Interviewer: The target is a DUF559 domain-containing protein, possibly just one domain of it. Its sequence is: MFALHCKLRKLPEPDREYRFHPERRWRFDFAWPTKKVAIEVEGGTWTNGRHSRGNGFENDCEKYNEAAILGWTVLRFTTRQVKRGIAIDTVMRLFKTMEEAQ

The starting design, a 64-residue minibinder, is: MLTEVEKDLLNARKIHRELRAAKRRAARRHGPDSPAARELQDKVDVAQVEVDYWKRLLRAERAQ

Predicted starting complex, target first:
Amino acid sequence: MFALHCKLRKLPEPDREYRFHPERRWRFDFAWPTKKVAIEVEGGTWTNGRHSRGNGFENDCEKYNEAAILGWTVLRFTTRQVKRGIAIDTVMRLFKTMEEAQ
Amino acid sequence: MLTEVEKDLLNARKIHRELRAAKRRAARRHGPDSPAARELQDKVDVAQVEVDYWKRLLRAERAQ
């Protein structure tokens, strides 16, 4: 879904399941490593309960804090937001802002 | 001569038509509620969102 949005909006193809940390096995669902921009899609098996476990939540906190320390901008969306084009619209705004800052 | 937005709209419409045809074939072969048909329907819906995006840009371009 998100990859098709990227294609039709003429964005560079993002890397899938990208490992960003030198020591931990964390992965981003989608990434543009040269821009240090990543996308996380929530709503697969996480919907209605799996994210409620304390260890999973703390691991996610560590993951996103470490991503920030390593200079990543991580955007998070639901599957519904991806399907509706909210995710691709937000990425387009982010890339435009990054281009204007150069 | 087509503008870049017109070209992008035509491309999104082409992909949308191709995905609809593929979904119809999968629905005939495996059933309309099969995993294959549902996956293709999700892609059809994405392509429709993109068609609507380029339509909005084209309207904005022509209004200037």

Where do they meet?

Designer: Two binder helices lie against a site around the target's M1, L4, H5, L8, R9 and K10, along with K83 and R84. It mixes hydrophobic side chains with positively charged ones. Every structure and outcome here comes from computation, not from measurement.

Interviewer: The first design combines D8N, D42Y and K43A. What do the original residues do?

Designer: The binder's D8 and D42 form salt bridges with the target's K10 and K83, respectively. D42 also touches M1, and K43 rests on L4. Predicted affinity falls sharply, and no reliable pose emerges. Losing two salt bridges could explain it, though the replacements cannot be judged separately.

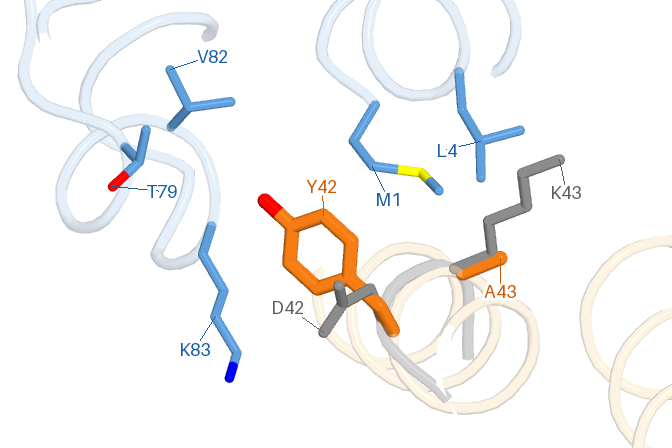
D42Y and K43A near the target's M1, L4 and K83, with old side chains gray, new ones orange and target residues blue. Each close-up shows one of several predicted models, with close polar atoms joined by dashes; the text goes by what most predictions agree on, which may be fewer bonds.

Interviewer: What about D8E, V46Q and V49T?

Designer: D8 pairs with K10. On the second helix, V46 sits against the target's M1, L4 and H5, and V49 against H5 and R84. The set is expected to hurt badly, leaving the binder's placement uncertain. Both valines become more polar, which may weaken their packing.

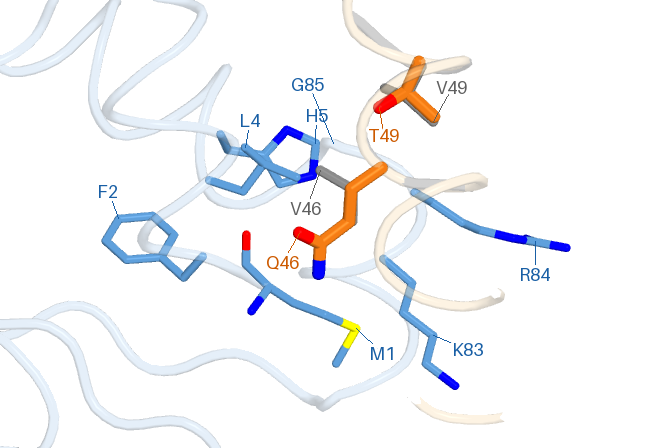
V49T and V46Q, laid onto the parent's pose, near the target's M1, L4, H5 and R84.

Interviewer: And D8S, L19F and E50R?

Designer: Besides D8's link to K10, the binder's L19 grazes L4. E50 hydrogen-bonds to H5, touches L8 and forms a salt bridge with R9. This is a large predicted loss, without a dependable pose. Arginine beside the target's R9 could be repelled, but it is only one of three suspects.

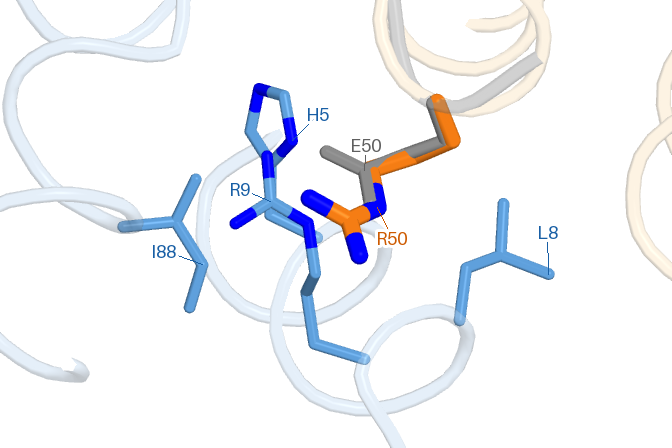
E50R, laid onto the parent's pose, beside the target's H5, L8 and R9.

Interviewer: What does V46W do alone?

Designer: The valine nestles among M1, L4 and H5. With tryptophan, the design is predicted to bind far worse, and the model cannot settle on an arrangement. I infer that the big ring does not fit the space valine fills.

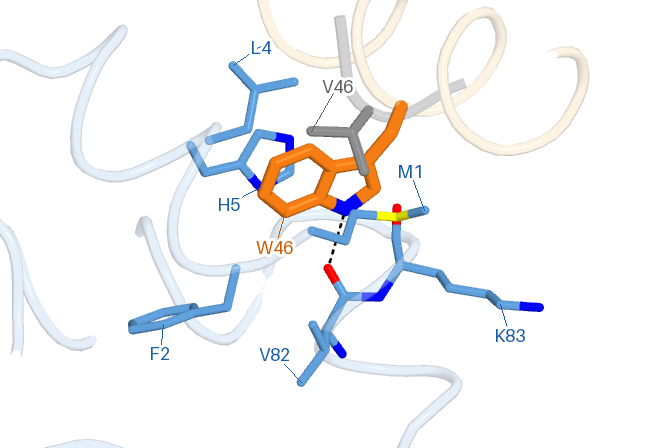
V46W among the target's M1, L4 and H5.

Interviewer: How about W54F?

Designer: The binder's W54 leans on the target's R9. The replacement is predicted to destabilize the complex greatly. Phenylalanine only brushes L8 and R9, and D8 stops packing against K10. Tryptophan's broader ring probably gives arginine a better surface to lie on.

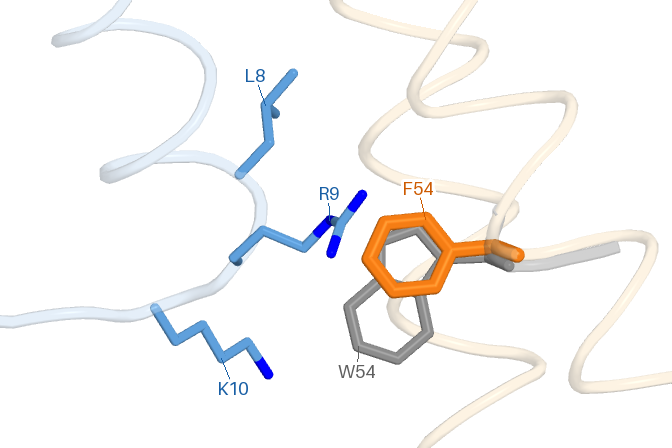
W54F beside the target's L8, R9 and K10.

Interviewer: Suppose K43H, V49L and E50R come together.

Designer: K43 contacts L4, V49 contacts H5 and R84, and E50 reaches H5, L8 and R9. Predicted affinity drops steeply, with no trustworthy pose. Arginine again puts positive charge near R9, though the other replacements could also disturb the fit. The starting design remains the parent sequence.

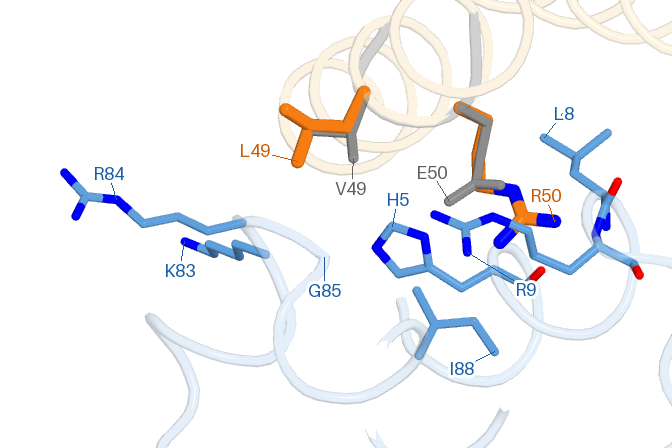
E50R and V49L, laid onto the parent's pose, near the target's H5, R9 and R84.

Interviewer: What happens with N11D?

Designer: N11, on the binder's first helix, makes only glancing contact with the target's L8. This replacement is expected to help. The aspartate forms a salt bridge with K10, so the likely benefit is a well-placed negative charge with almost no change in size. D8 still touches K10 but no longer forms its own salt bridge. N11D is carried into the parent sequence.

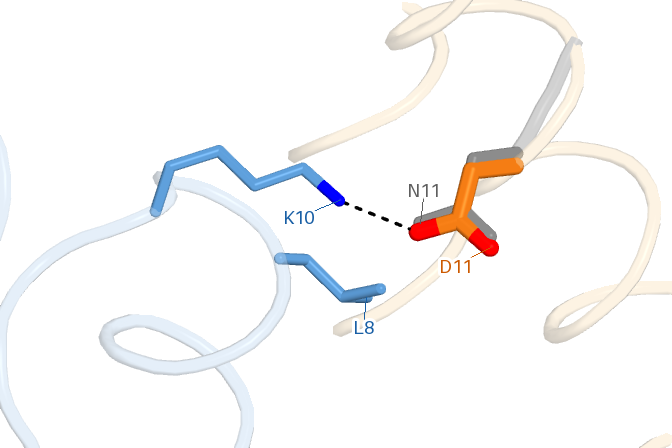
N11D near the target's L8 and K10.

Interviewer: From that parent, what does D8E do?

Designer: D8 lies against K10. The result is a heavy predicted loss, and the pose becomes uncertain. Glutamate keeps the charge, so its extra length may be the trouble, but the contacts do not show why.

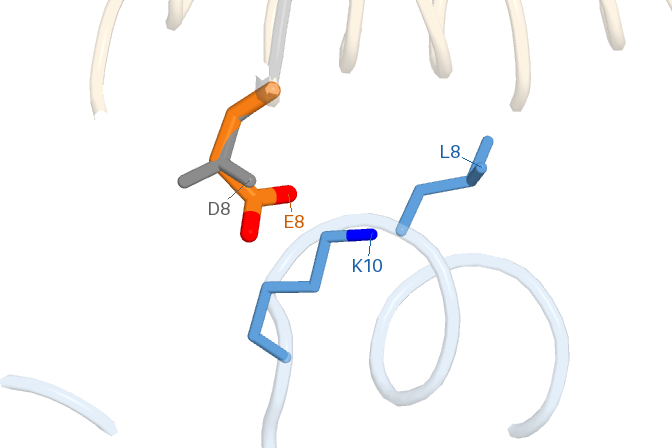
D8E, laid onto the parent's pose, near the target's L8 and K10.

Interviewer: Take D8S, V46P and E50Y.

Designer: These positions cover K10, the M1, L4 and H5 patch, and the stretch from H5 to R9. The design is predicted to bind much worse and has no convincing placement. Proline lacks the backbone hydrogen a helix needs, so it may distort the second helix, although its effect is not isolated.

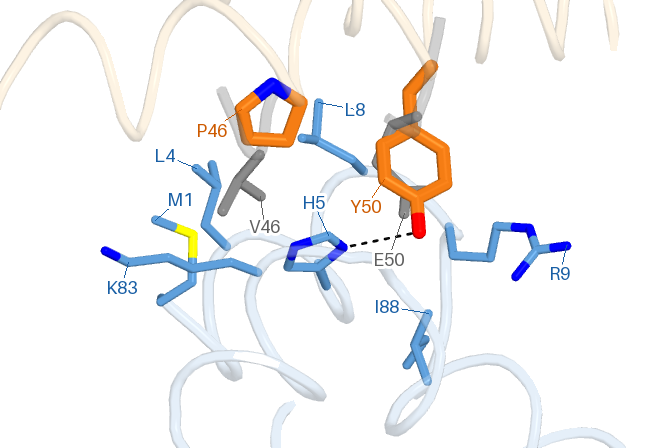
E50Y and V46P near the target's M1, L4, H5, L8 and R9.

Interviewer: And D8Y, V46L and Y53W?

Designer: D8 touches K10, V46 fills its patch by L4, and the binder's Y53 rests on R9. Together the replacements are expected to hurt considerably. No clear pose remains. All three side chains grow, so crowding is plausible, but I cannot say where.

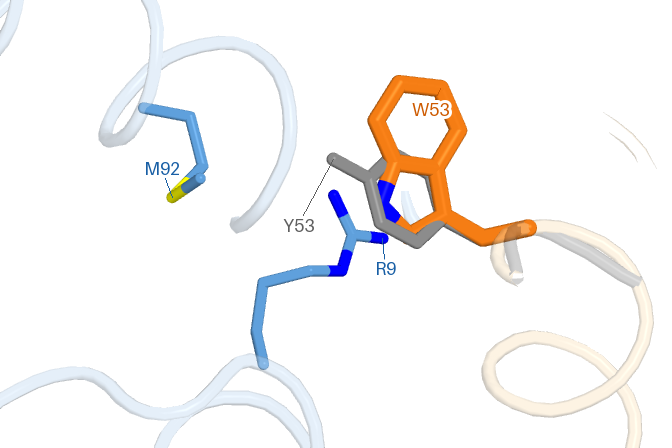
Y53W, laid onto the parent's pose, beside the target's R9 and M92.

Interviewer: What about Y53W with D42N and V46I?

Designer: Y53 contacts R9, D42 touches M1 and pairs with K83, and V46 meets M1, L4 and H5. Predicted affinity falls a long way, again without a reliable pose. Asparagine gives up the charge facing K83, and even isoleucine's extra carbon may be awkward.

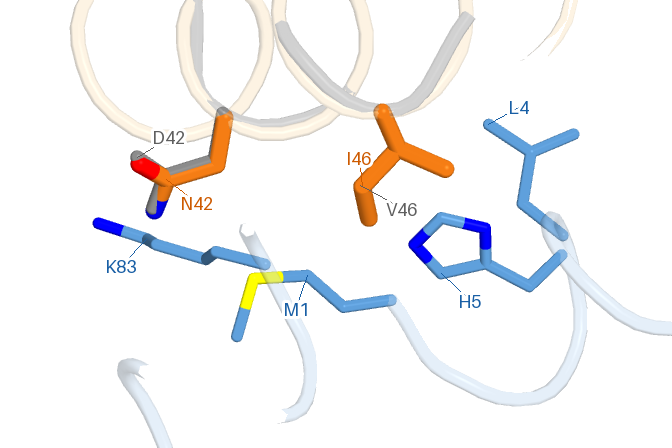
V46I and D42N, laid onto the parent's pose, near the target's M1, L4, H5 and K83.

Interviewer: How do V46Y, E50I and Y53V fare?

Designer: The originals run along the second helix, covering the target from M1 to R9. Replacing them is predicted to destabilize the complex severely, and its geometry is unresolved. Possible causes include a bulky ring at 46 and the loss of an aromatic partner for R9.

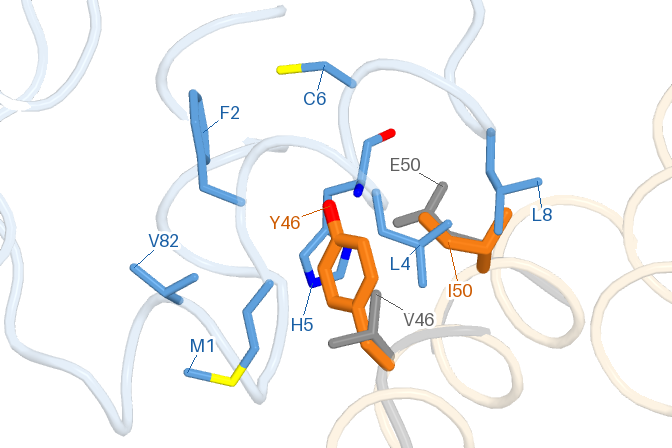
V46Y and E50I near the target's M1, L4, H5 and L8.

Interviewer: What of A47E?

Designer: The binder's A47 just skims the target's L8. Glutamate brings a large predicted loss and no credible pose. A longer, charged side chain may be poorly accommodated beside that leucine, however positive the wider site is.

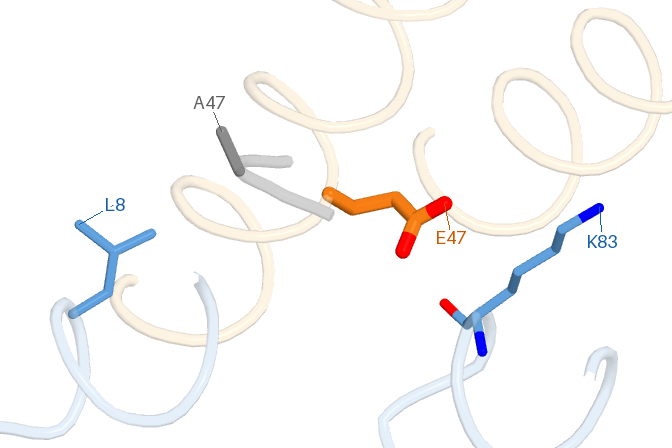
A47E with the target's L8 and K83.

Interviewer: Consider D8Q, D42N and V46I.

Designer: In the parent, D8 meets K10, D42 meets M1 and K83, and V46 meets M1, L4 and H5. This design is predicted to bind far worse. It adopts a different pose: Q8 hydrogen-bonds to K83, N42 touches R9 and makes a backbone hydrogen bond with it, and I46 contacts H5, R9, G85 and I88. These new contacts apparently fail to make up for the original arrangement.

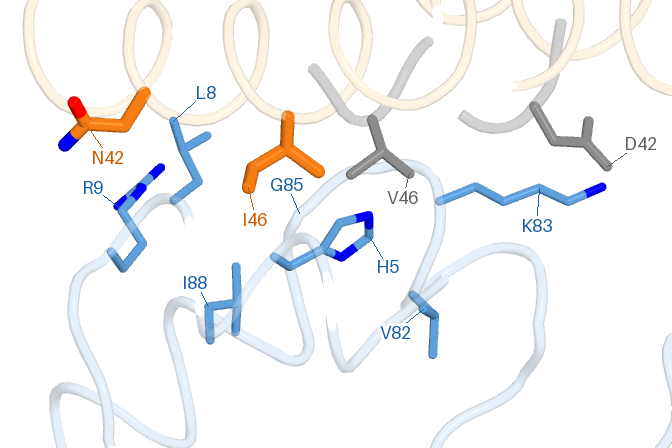
V46I and D42N with the target's H5, R9, K83, G85 and I88.

Interviewer: What about D8N, E50A and Y53W?

Designer: D8 touches K10 and Y53 touches R9, while E50 packs against L8, hydrogen-bonds to H5 and forms a salt bridge with R9. Predicted affinity rises. N8 stays against K10, A50 keeps only the L8 contact, and W53 spans R9 and M92. The binder's W54 also gains contact with K10. Perhaps alanine makes room for closer aromatic packing, while D11 covers the charge pairing with K10. No single replacement can take the credit, and D8N and Y53W both appear in earlier predicted losses, so context seems to matter. All three join the parent sequence.

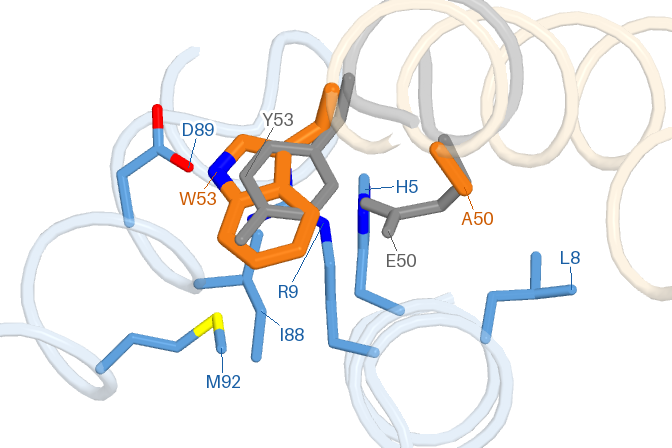
E50A and Y53W near the target's H5, L8, R9 and M92.

Interviewer: And A12Q on that parent?

Designer: A12, on the binder's first helix, lightly brushes the target's L8. Glutamine is expected to hurt substantially, and the pose is no longer dependable. As at A47, there may be little room for a long polar side chain. The parent sequence keeps alanine.

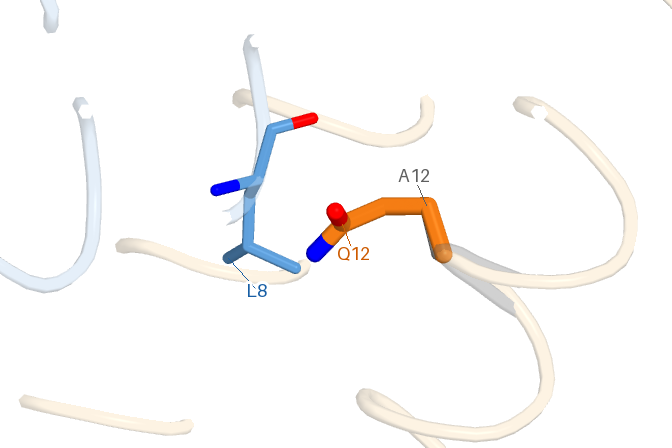
A12Q, laid onto the parent's pose, beside the target's L8.

Interviewer: Which design comes out best overall?

Designer: The one carrying D8N, N11D, E50A and Y53W. It is predicted to bind far better than the start, with a confidently modelled interface. Its sequence is: MLTEVEKNLLDARKIHRELRAAKRRAARRHGPDSPAARELQDKVDVAQVAVDWWKRLLRAERAQ

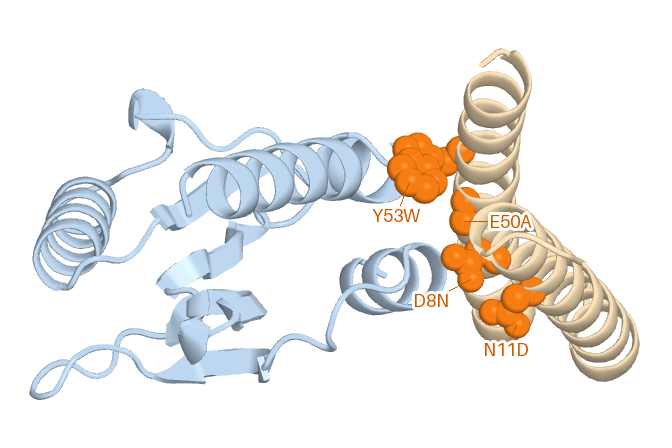
The final complex, with the target pale blue, the binder pale orange and side chains that differ from the start as orange spheres.

Interviewer: So what does this target want from a binder?

Designer: The predictions favor compact hydrophobic packing flanked by well-placed acids and broad aromatic rings. The binder's D11 pairs with the target's K10, with N8 alongside, and D42 pairs with K83. V46 fits among M1, L4 and H5, supported by K43 on L4 and V49 on H5, while I15 and A50 meet L8. Tryptophans at 53 and 54 cover R9, with W53 reaching M92 and W54 touching K10 and hydrogen-bonding to the backbone of L8.

They disfavor glutamate at 8, a smaller ring at 54, and long polar side chains at 12 or 47. Every design that replaces V46 is a predicted loss, though only tryptophan is tested alone. Arginine at 50 also looks unfavorable, but appears only alongside other replacements.